The binder, a nanobody, covered a patch of a bacterial macro domain-containing protein built from helices, the strand beside them and the loop between. Macro domains are best known for binding ADP-ribose. Everything said here about structure and binding was computed; none of it was measured.

Target sequence: MDALAHGCNCAGAMGRGIAVEFKRRWPQMYEEYRARCRSGELTLGKVFPWQTEDRWIYNLGTQAHWRTRAELTAVVSSVELMLTHAAEHGVRSIAMPRIAAGLGGLEWHDVEAAIAPAVAAHEITVVVYQLP

Starting nanobody: QVKLQQSGGGLVQPGGSLRLSCAASESISGNYIMGWYRQAPGNQRELVATIFSDGDTDYADSVKGRFTISRDNAKNTVYLQMNNLEPGDTAVYYCNLVLLFGDYNRIGYWGQGTQVTVSS

The two are predicted to dock like this:
Amino acid sequence: MDALAHGCNCAGAMGRGIAVEFKRRWPQMYEEYRARCRSGELTLGKVFPWQTEDRWIYNLGTQAHWRTRAELTAVVSSVELMLTHAAEHGVRSIAMPRIAAGLGGLEWHDVEAAIAPAVAAHEITVVVYQLP
Amino acid sequence: QVKLQQSGGGLVQPGGSLRLSCAASESISGNYIMGWYRQAPGNQRELVATIFSDGDTDYADSVKGRFTISRDNAKNTVYLQMNNLEPGDTAVYYCNLVLLFGDYNRIGYWGQGTQVTVSS
Repeated sequence: MDALAHGCNCAGAMGRGIAVEFKRRWPQMYEEYRARCRSGELTLGKVFPWQTEDRWIYNLGTQAHWRTRAELTAVVSSVELMLTHAAEHGVRSIAMPRIAAGLGGLEWHDVEAAIAPAVAAHEITVVVYQLP
Repeated sequence: QVKLQQSGGGLVQPGGSLRLSCAASESISGNYIMGWYRQAPGNQRELVATIFSDGDTDYADSVKGRFTISRDNAKNTVYLQMNNLEPGDTAVYYCNLVLLFGDYNRIGYWGQGTQVTVSS
């Protein structure tokens, strides 16, 4: 995959769910994500892109705080910004979990329906995966 | 443009303490991240401790409770107080400064490295 994406809060913590793996694999990304959350640059509906040696990582601002539910409008806005950035940088495939579902508190079918128009508007393959 | 001058380090017995210093050649303003990485032979450089422009801090799990990062703004200097040192802390320690700008732009600087050796 040319890129990975995951949902994150805008308060600067990656302590639960899939975000723990992203923090462990890319600690420099986590430090910058935390700094940009605290400065107010990364907020609901925005995206923080991070370039590794071989792929992009998209940190989607889907929750205001780790103790709050994900917000559907923020999911849609952040996915659209991600896809715009991906198109500009030649990214042709993105893998992501069922963002905002589970710990984020939204129903996946609502999230999937809400992001479908944005995905359909781009020639980027979005693969949704589930962990056991 | 910014130079990071490290000092401190050396040889210490297990259980001992050391204090590392990192002085920036000019005052640092705006949004930034400053901190310490370390690299043991044969390993990748790893993050140890971080201090943010707003004074918040973060630590690697392996050093929590033993290491303390602090800052003296008047001297443009960041310190790493390392207590209860263990042989696994043996590494070259590098100071790092990352200046953060809009649109996810950044500029990074590294200090020259300081050897810390914890001998049994």

The target's patch was strongly charged. Its helices offered the acids E31 and E32 and the bases R34, R36 and R38, with small A35 and S39 among them. Beyond lay E41 and L42 in a loop, then V47, F48, P49 and W50 in a strand. The nanobody's CDR1 and CDR2 lay over the helices, while CDR3 reached from E32 and R36 across to the strand. Each mutant below was compared with the current lead, which at first was the starting nanobody.

### Mutant 1: N31Y

This replacement was in CDR1, where the binder's N31 hydrogen-bonded to the target's S39. The likely effect of N31Y was that binding got weaker, so the starting nanobody stayed the lead. In the model, Y31 lay against S39 without the hydrogen bond. A plausible reason is that a bulky aromatic ring gained little from a small polar serine.

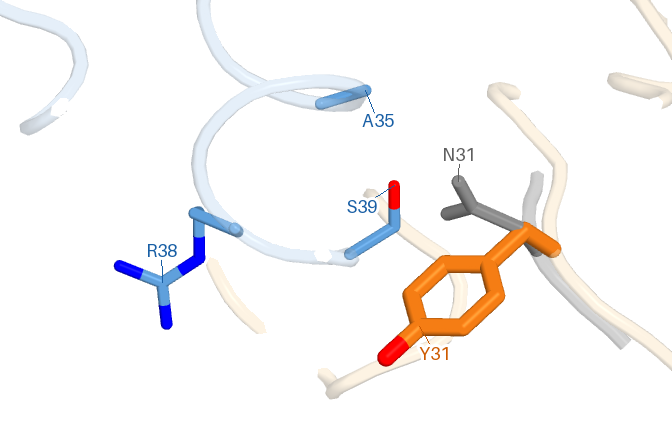
N31Y in CDR1, with the target's A35, R38 and S39. These views use one predicted model apiece and draw its polar contacts as dashes; the text goes by what most predictions agree on, which may be fewer bonds.

### Mutant 2: Y104G

In CDR3, the binder's Y104 packed against the target's R36, E41, F48 and P49, and its side chain hydrogen-bonded to the backbone of V47. With Y104G, the binder likely ranked below the current lead, which was kept. G104 made backbone hydrogen bonds to R36 and E41, but all the packing was gone. Glycine has no side chain to cover the strand, which probably explains the loss.

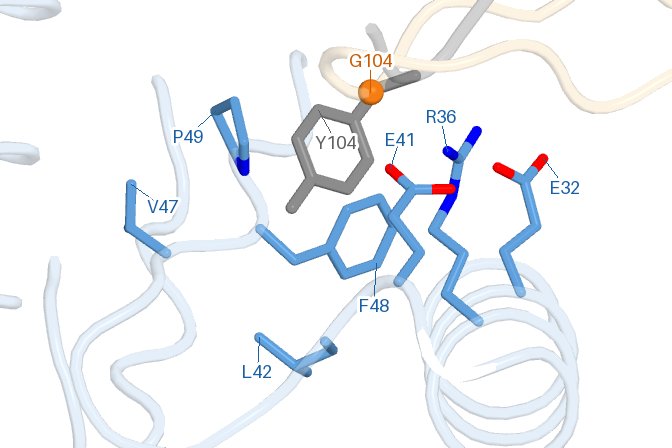
Y104G in CDR3, with the target's E32, R36, E41, L42, V47, F48 and P49.

### Mutant 3: N31I + L100I + Y104G

Y104G returned with two more replacements. N31 still bonded to S39, and L100, in CDR3, packed on the target's E32 and R36. With all three engineered in, the target was predicted to find the binder a much looser partner, and the lead stood. The modelled binder sat elsewhere: I31 packed on H65, W66 and R67, I100 on A11, and G104 came only marginally near L44 and A64. Y104G alone had cost less, so the two isoleucines may have added to the damage, though nothing here separates them.

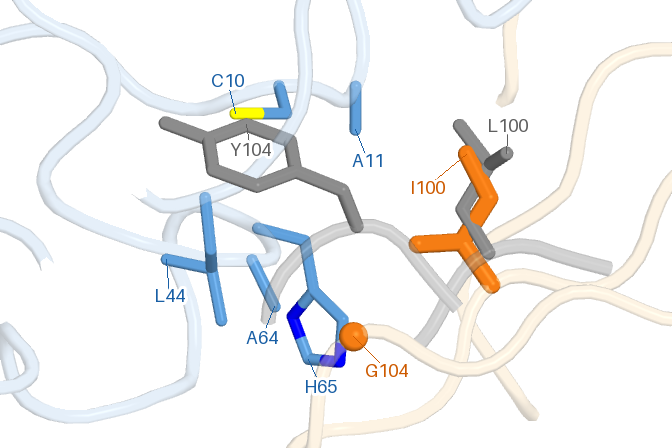
Y104G and L100I, with the old binder laid onto the new pose and the target's C10, A11, L44, A64 and H65.

### Mutant 4: D58N + Y104F

The binder's D58, in CDR2, formed a salt bridge with the target's R34 but also sat close to the like-charged E31. Y104 had the contacts described above. This pair may well have bound the target more tightly than the current lead, and both replacements were carried forward. N58 now hydrogen-bonded to E31. F104 gave up the side-chain bond to V47 but packed on R36, E41, L42, V47, F48 and P49, and its backbone bonded to E41. The binder's N96 also gained a hydrogen bond to Q28. Removing the repulsion at E31 may have helped, but the two changes were not tested apart.

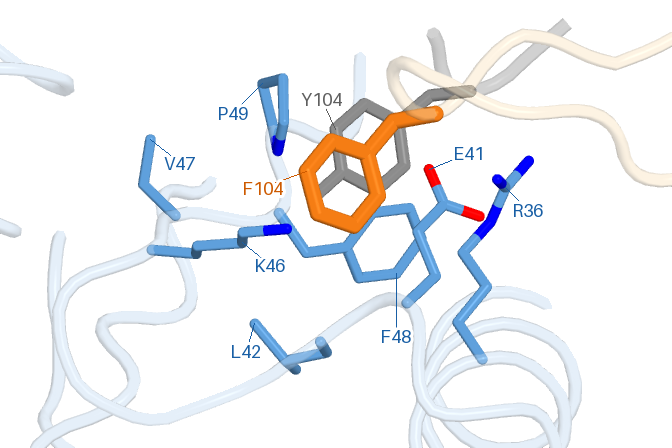
Y104F in CDR3, with the target's R36, E41, L42, K46, V47, F48 and P49.

### Mutant 5: F52L

In the new lead, the binder's F52, in CDR2, packed on the target's E31 and A35. F52L against the target: predicted favorable, and L52 joined the lead. The leucine packed on R34 and A35 instead, while the hydrogen bond from N96 to Q28 disappeared. These contacts do not clearly explain the gain; the smaller side chain may simply have fitted better.

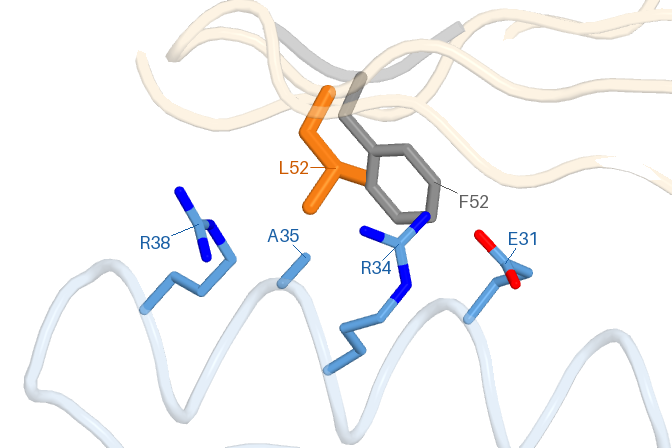
F52L in CDR2, with the target's E31, R34, A35 and R38.

### Mutant 6: G102A + D103K + F104W

All three replacements were in CDR3. The binder's G102 made only slight contact with the target's E41, D103 hydrogen-bonded to E41 through its backbone, and F104 covered the strand. With the trio introduced, the expected result was tighter binding, and all three were carried forward. A102 grazed R36 and K103 held no steady contact. W104 packed on R36, E41, L42, V47, F48 and P49, and its side chain hydrogen-bonded to the backbone of V47. Tryptophan's large aromatic surface plus that polar bond could account for the gain, but the trio was tested only together.

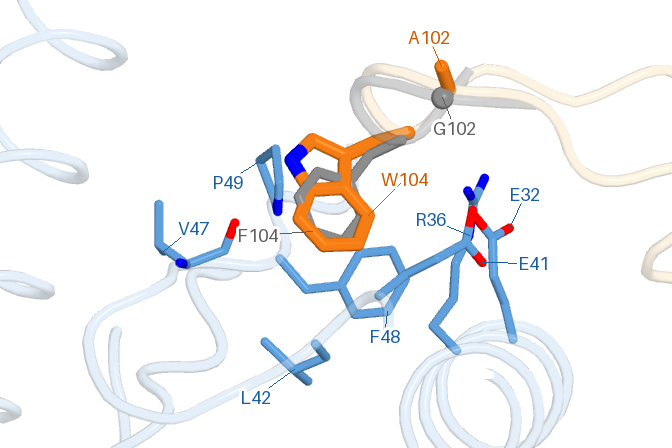
F104W and G102A in CDR3, with the target's E32, R36, E41, L42, V47, F48 and P49.

### Mutant 7: I33M + L100N

The binder's I33, in CDR1, packed on the target's E31, E32 and A35, and L100 packed on E32 and R36. The likely effect of I33M + L100N was that binding got much weaker, and the lead was unchanged. M33 lost A35, and N100 held no steady contact. Elsewhere, N31 and T50 lost hydrogen bonds to S39 and R34, and W104 no longer packed on R36. Polar asparagine was probably a poor substitute for leucine's greasy packing, though the methionine may share the blame.

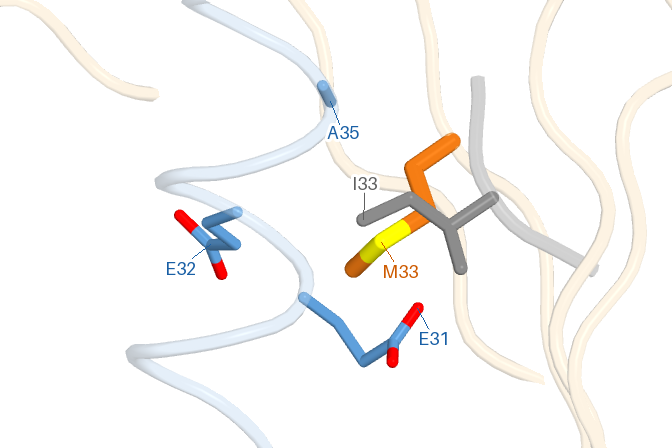
I33M in CDR1, with the target's E31, E32 and A35.

### Mutant 8: L52F + W104D

This mutant put phenylalanine back at 52, where L52 packed on the target's R34 and A35, and removed W104 from the strand. With L52F + W104D, the binder likely ranked far below the current lead, which remained. F52 touched E31, R34, A35 and R38. D104 kept some packing on F48 and P49 and a backbone bond to E41, but placed its negative charge close to that acid. Lost aromatic surface and charge repulsion probably outweighed the wider contact at 52.

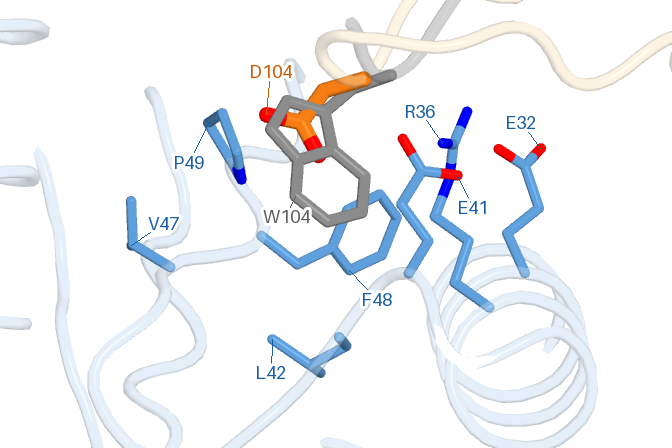
W104D in CDR3, with the target's E32, R36, E41, L42, V47, F48 and P49.

### Mutant 9: L52A + N58L + L100Y

Here L52 packed on the target's R34 and A35, N58 hydrogen-bonded to E31, and L100 packed on E32 and R36. With these replacements engineered in, the target was predicted to find the binder a much looser partner; none was kept. A52 made only faint contact with R38, and L58 packed on Y30 and E31. Y100 packed on A35, R36, S39 and E41 and bonded to the backbone of A35. Hydrogen bonds from N31 to S39 and from T50 to R34 were lost. New contacts evidently did not compensate, but the culprit cannot be singled out.

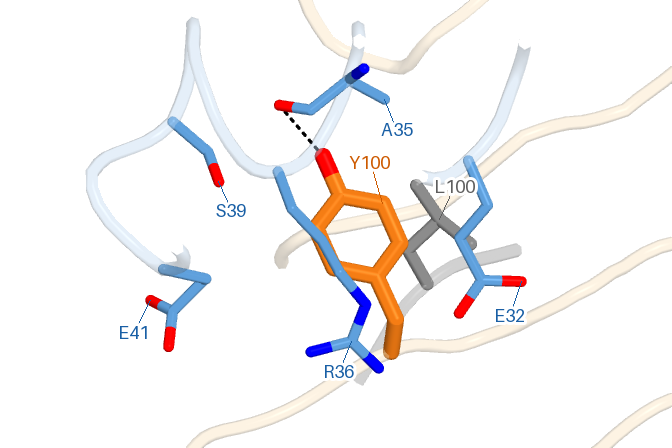
L100Y in CDR3, with the target's E32, A35, R36, S39 and E41.

### Mutant 10: I33N + D54E

I33 packed on the target's E31, E32 and A35, while the binder's D54, in CDR2, formed a salt bridge with R38. The double mutant may well have bound the target far less tightly than the current lead, which was retained. The model could not place it reliably, so no new contacts can be read. Swapping a greasy side chain for a polar one at 33 is a likely contributor; D54E kept the charge but lengthened the side chain.

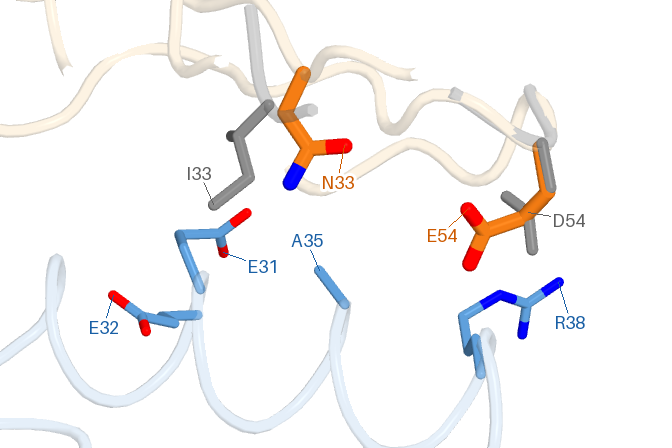
I33N and D54E, laid onto the earlier design's pose, with the target's E31, E32, A35 and R38.

### Mutant 11: W104T

This single replacement tested W104, which packed across the target's R36, E41, L42, V47, F48 and P49 and bonded to the backbone of V47. W104T against the target: predicted unfavorable, so tryptophan stayed. T104 packed only on F48 and P49. The small side chain probably covered too little of the surface.

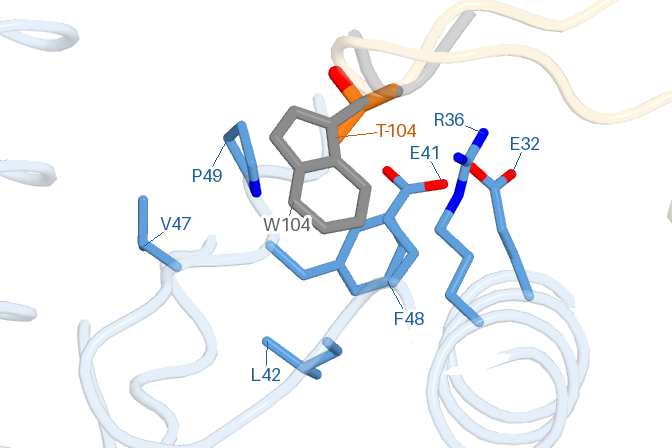
W104T in CDR3, with the target's E32, R36, E41, L42, V47, F48 and P49.

### Mutant 12: T50S + N58Y + R106F

The binder's T50, in CDR2, hydrogen-bonded to the target's E31 and R34, and N58 bonded to E31. R106, in CDR3, formed a salt bridge with E32 and packed on W50. With the trio introduced, the expected result was much looser binding, and the lead held. No dependable pose emerged. Phenylalanine cannot replace arginine's charge opposite E32, a plausible part of the loss.

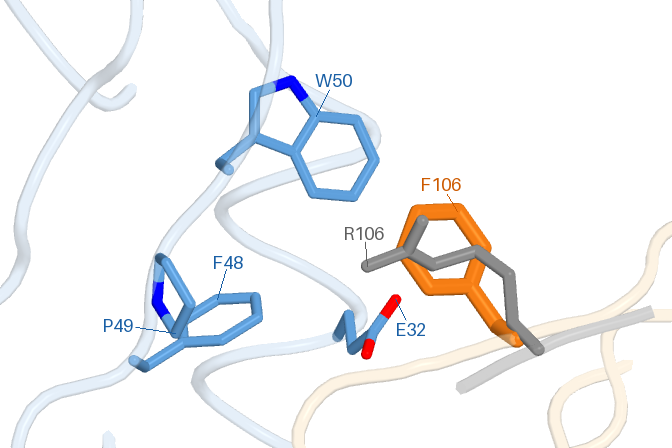
R106F in CDR3, laid onto the earlier design's pose, with the target's E32, F48, P49 and W50.

### Mutant 13: I33F + F101H + W104F

I33 and W104 had their usual contacts, and the binder's F101, in CDR3, hydrogen-bonded to the target's R36 through its backbone. The likely effect of I33F + F101H + W104F was that binding got weaker, leaving the lead in place. F33 lost A35, and H101 kept the backbone bond. F104 still packed on R36, V47, F48 and P49 but lost E41, L42 and the bond to V47. The binder's Y37 also let go of Q28. Reduced coverage by the smaller ring at 104 may have contributed.

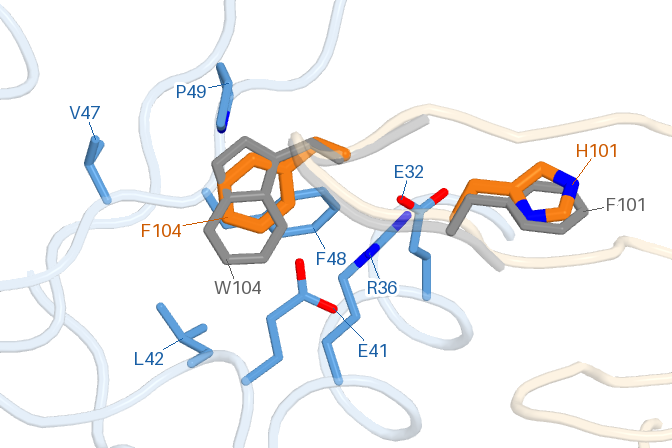
W104F and F101H in CDR3, with the target's E32, R36, E41, L42, V47, F48 and P49.

### Mutant 14: D54I + L100T + N105W

D54 paired with the target's R38, L100 packed on E32 and R36, and the binder's N105, in CDR3, hydrogen-bonded to R36 through its backbone. With this trio, the binder likely ranked far below the current lead, which was kept. Its placement was too uncertain to read contacts. Isoleucine cannot form the salt bridge with R38, which may be one cause among three.

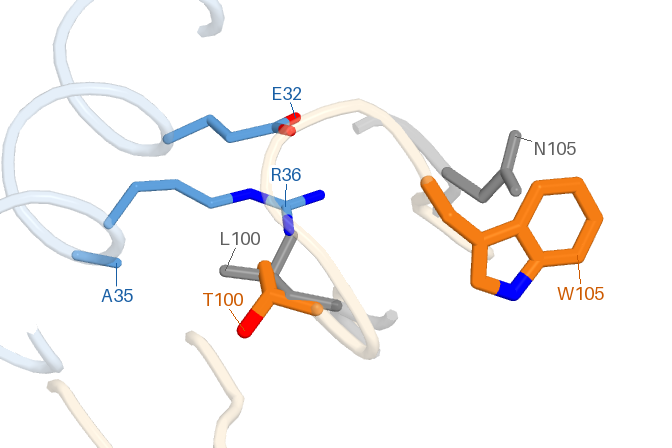
N105W and L100T in CDR3, laid onto the earlier design's pose, with the target's E32, A35 and R36.

### Mutant 15: T50D + D54Q + N105D

T50 bonded to the target's E31 and R34, D54 to R38, and N105's backbone to R36. With these replacements engineered in, the target was predicted to find the binder a much looser partner, and the lead survived. Again the model gave no trustworthy pose. T50D would bring a negative charge towards E31, while D54Q removed one facing R38; either could have hurt.

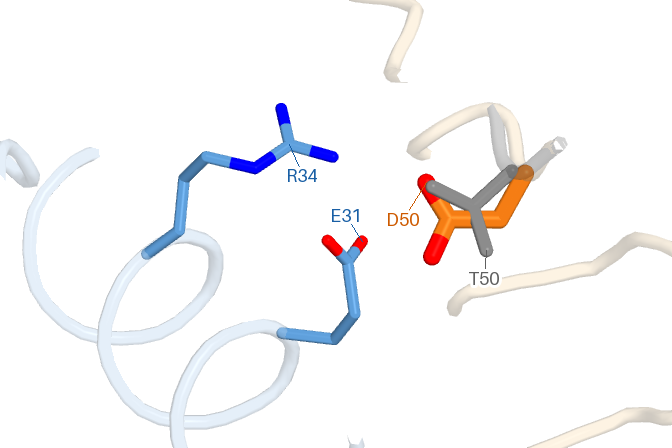
T50D in CDR2, laid onto the earlier design's pose, with the target's E31 and R34.

### Mutant 16: T50F + L52Y + D56L

All three replacements were in CDR2, where T50 bonded to the target's E31 and R34, L52 packed on R34 and A35, and D56 formed salt bridges with R34 and R38. The triple mutant may well have bound the target far less tightly than the current lead, which did not change. The binder shifted in the model. F50 scarcely met E31, Y52 bonded to E31 and packed on R34 and R38, and L56 packed on R38. Losing D56's charge opposite two arginines is a likely part of the cost.

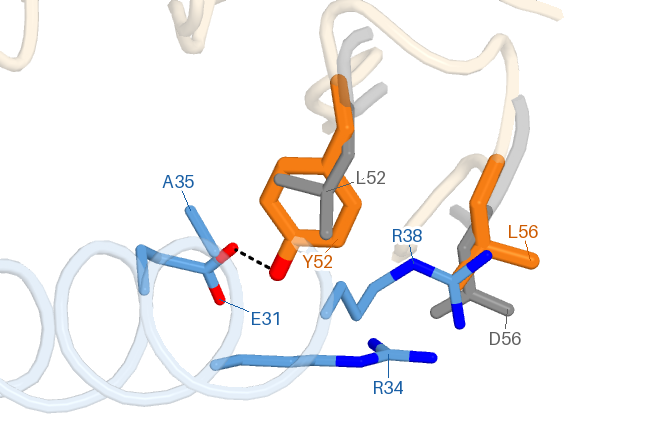
L52Y and D56L in CDR2, with the target's E31, R34, A35 and R38.

### Mutant 17: T50N + L100V

T50 hydrogen-bonded to the target's E31 and R34, and L100 packed on E32 and R36. T50N + L100V against the target: predicted strongly unfavorable, so neither was adopted. The pose was unreliable, and contacts cannot explain the result. Both changes look modest, which suggests a tight fit at one or both positions.

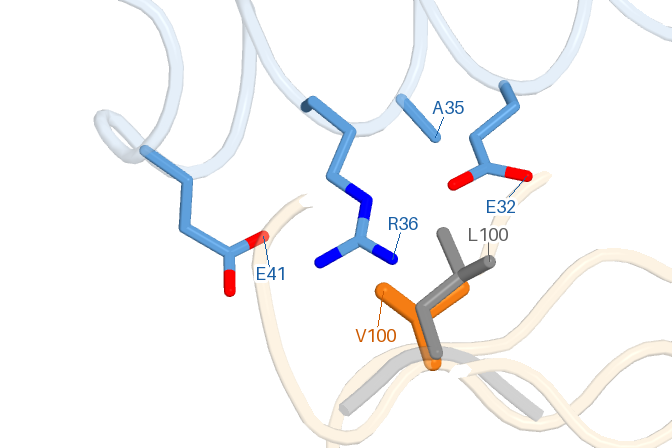
L100V in CDR3, laid onto the earlier design's pose, with the target's E32, A35, R36 and E41.

### The best design

The overall best was the lead set by mutant 6, carrying F52L, D58N, G102A, D103K and Y104W relative to the start. It was predicted to bind far better than the starting nanobody, with a confidently modelled interface.

Final nanobody: QVKLQQSGGGLVQPGGSLRLSCAASESISGNYIMGWYRQAPGNQRELVATILSDGDTNYADSVKGRFTISRDNAKNTVYLQMNNLEPGDTAVYYCNLVLLFAKWNRIGYWGQGTQVTVSS

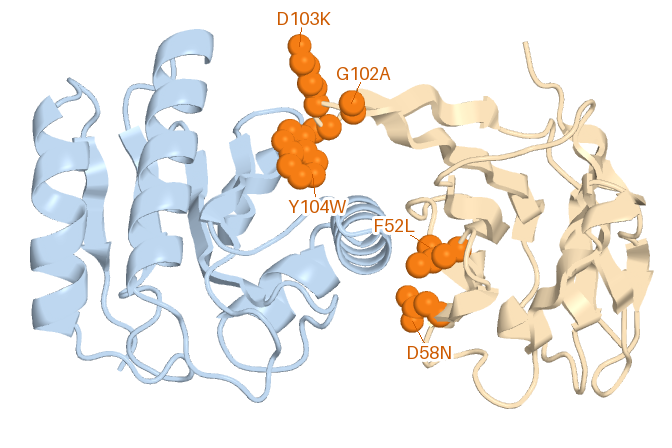
The whole final complex, target in pale blue and binder in pale orange, with the side chains that differ from the start as orange spheres.

### What this target wants from a binder

The predictions favor a broad aromatic side chain at binder position 104, over the target's V47, F48 and P49. Glycine and threonine each lost when tested alone, and aspartate lost in a pair. Tryptophan is the best-supported choice, although it arrived with two other changes.

Over the helices, they favor leucine at 52, where replacing phenylalanine helped on its own, and asparagine at 31, where tyrosine alone hurt. Asparagine at 58 is also favored: it avoids aspartate's negative charge beside the target's E31, though its benefit was never isolated.

The remaining lessons rest on grouped changes and are less certain. Every mutant that altered I33, T50, D54 or L100 lost, which favors keeping greasy side chains at 33 and 100, threonine at 50 and aspartate at 54. D56 opposite the target's R34 and R38, and R106 opposite E32, also look worth keeping for their matching charges. N105 touches the target through its backbone, yet both mutants that changed it lost. The clearest things to avoid are small side chains at 104 and, more tentatively, new negative charges near the target's E31 and E41.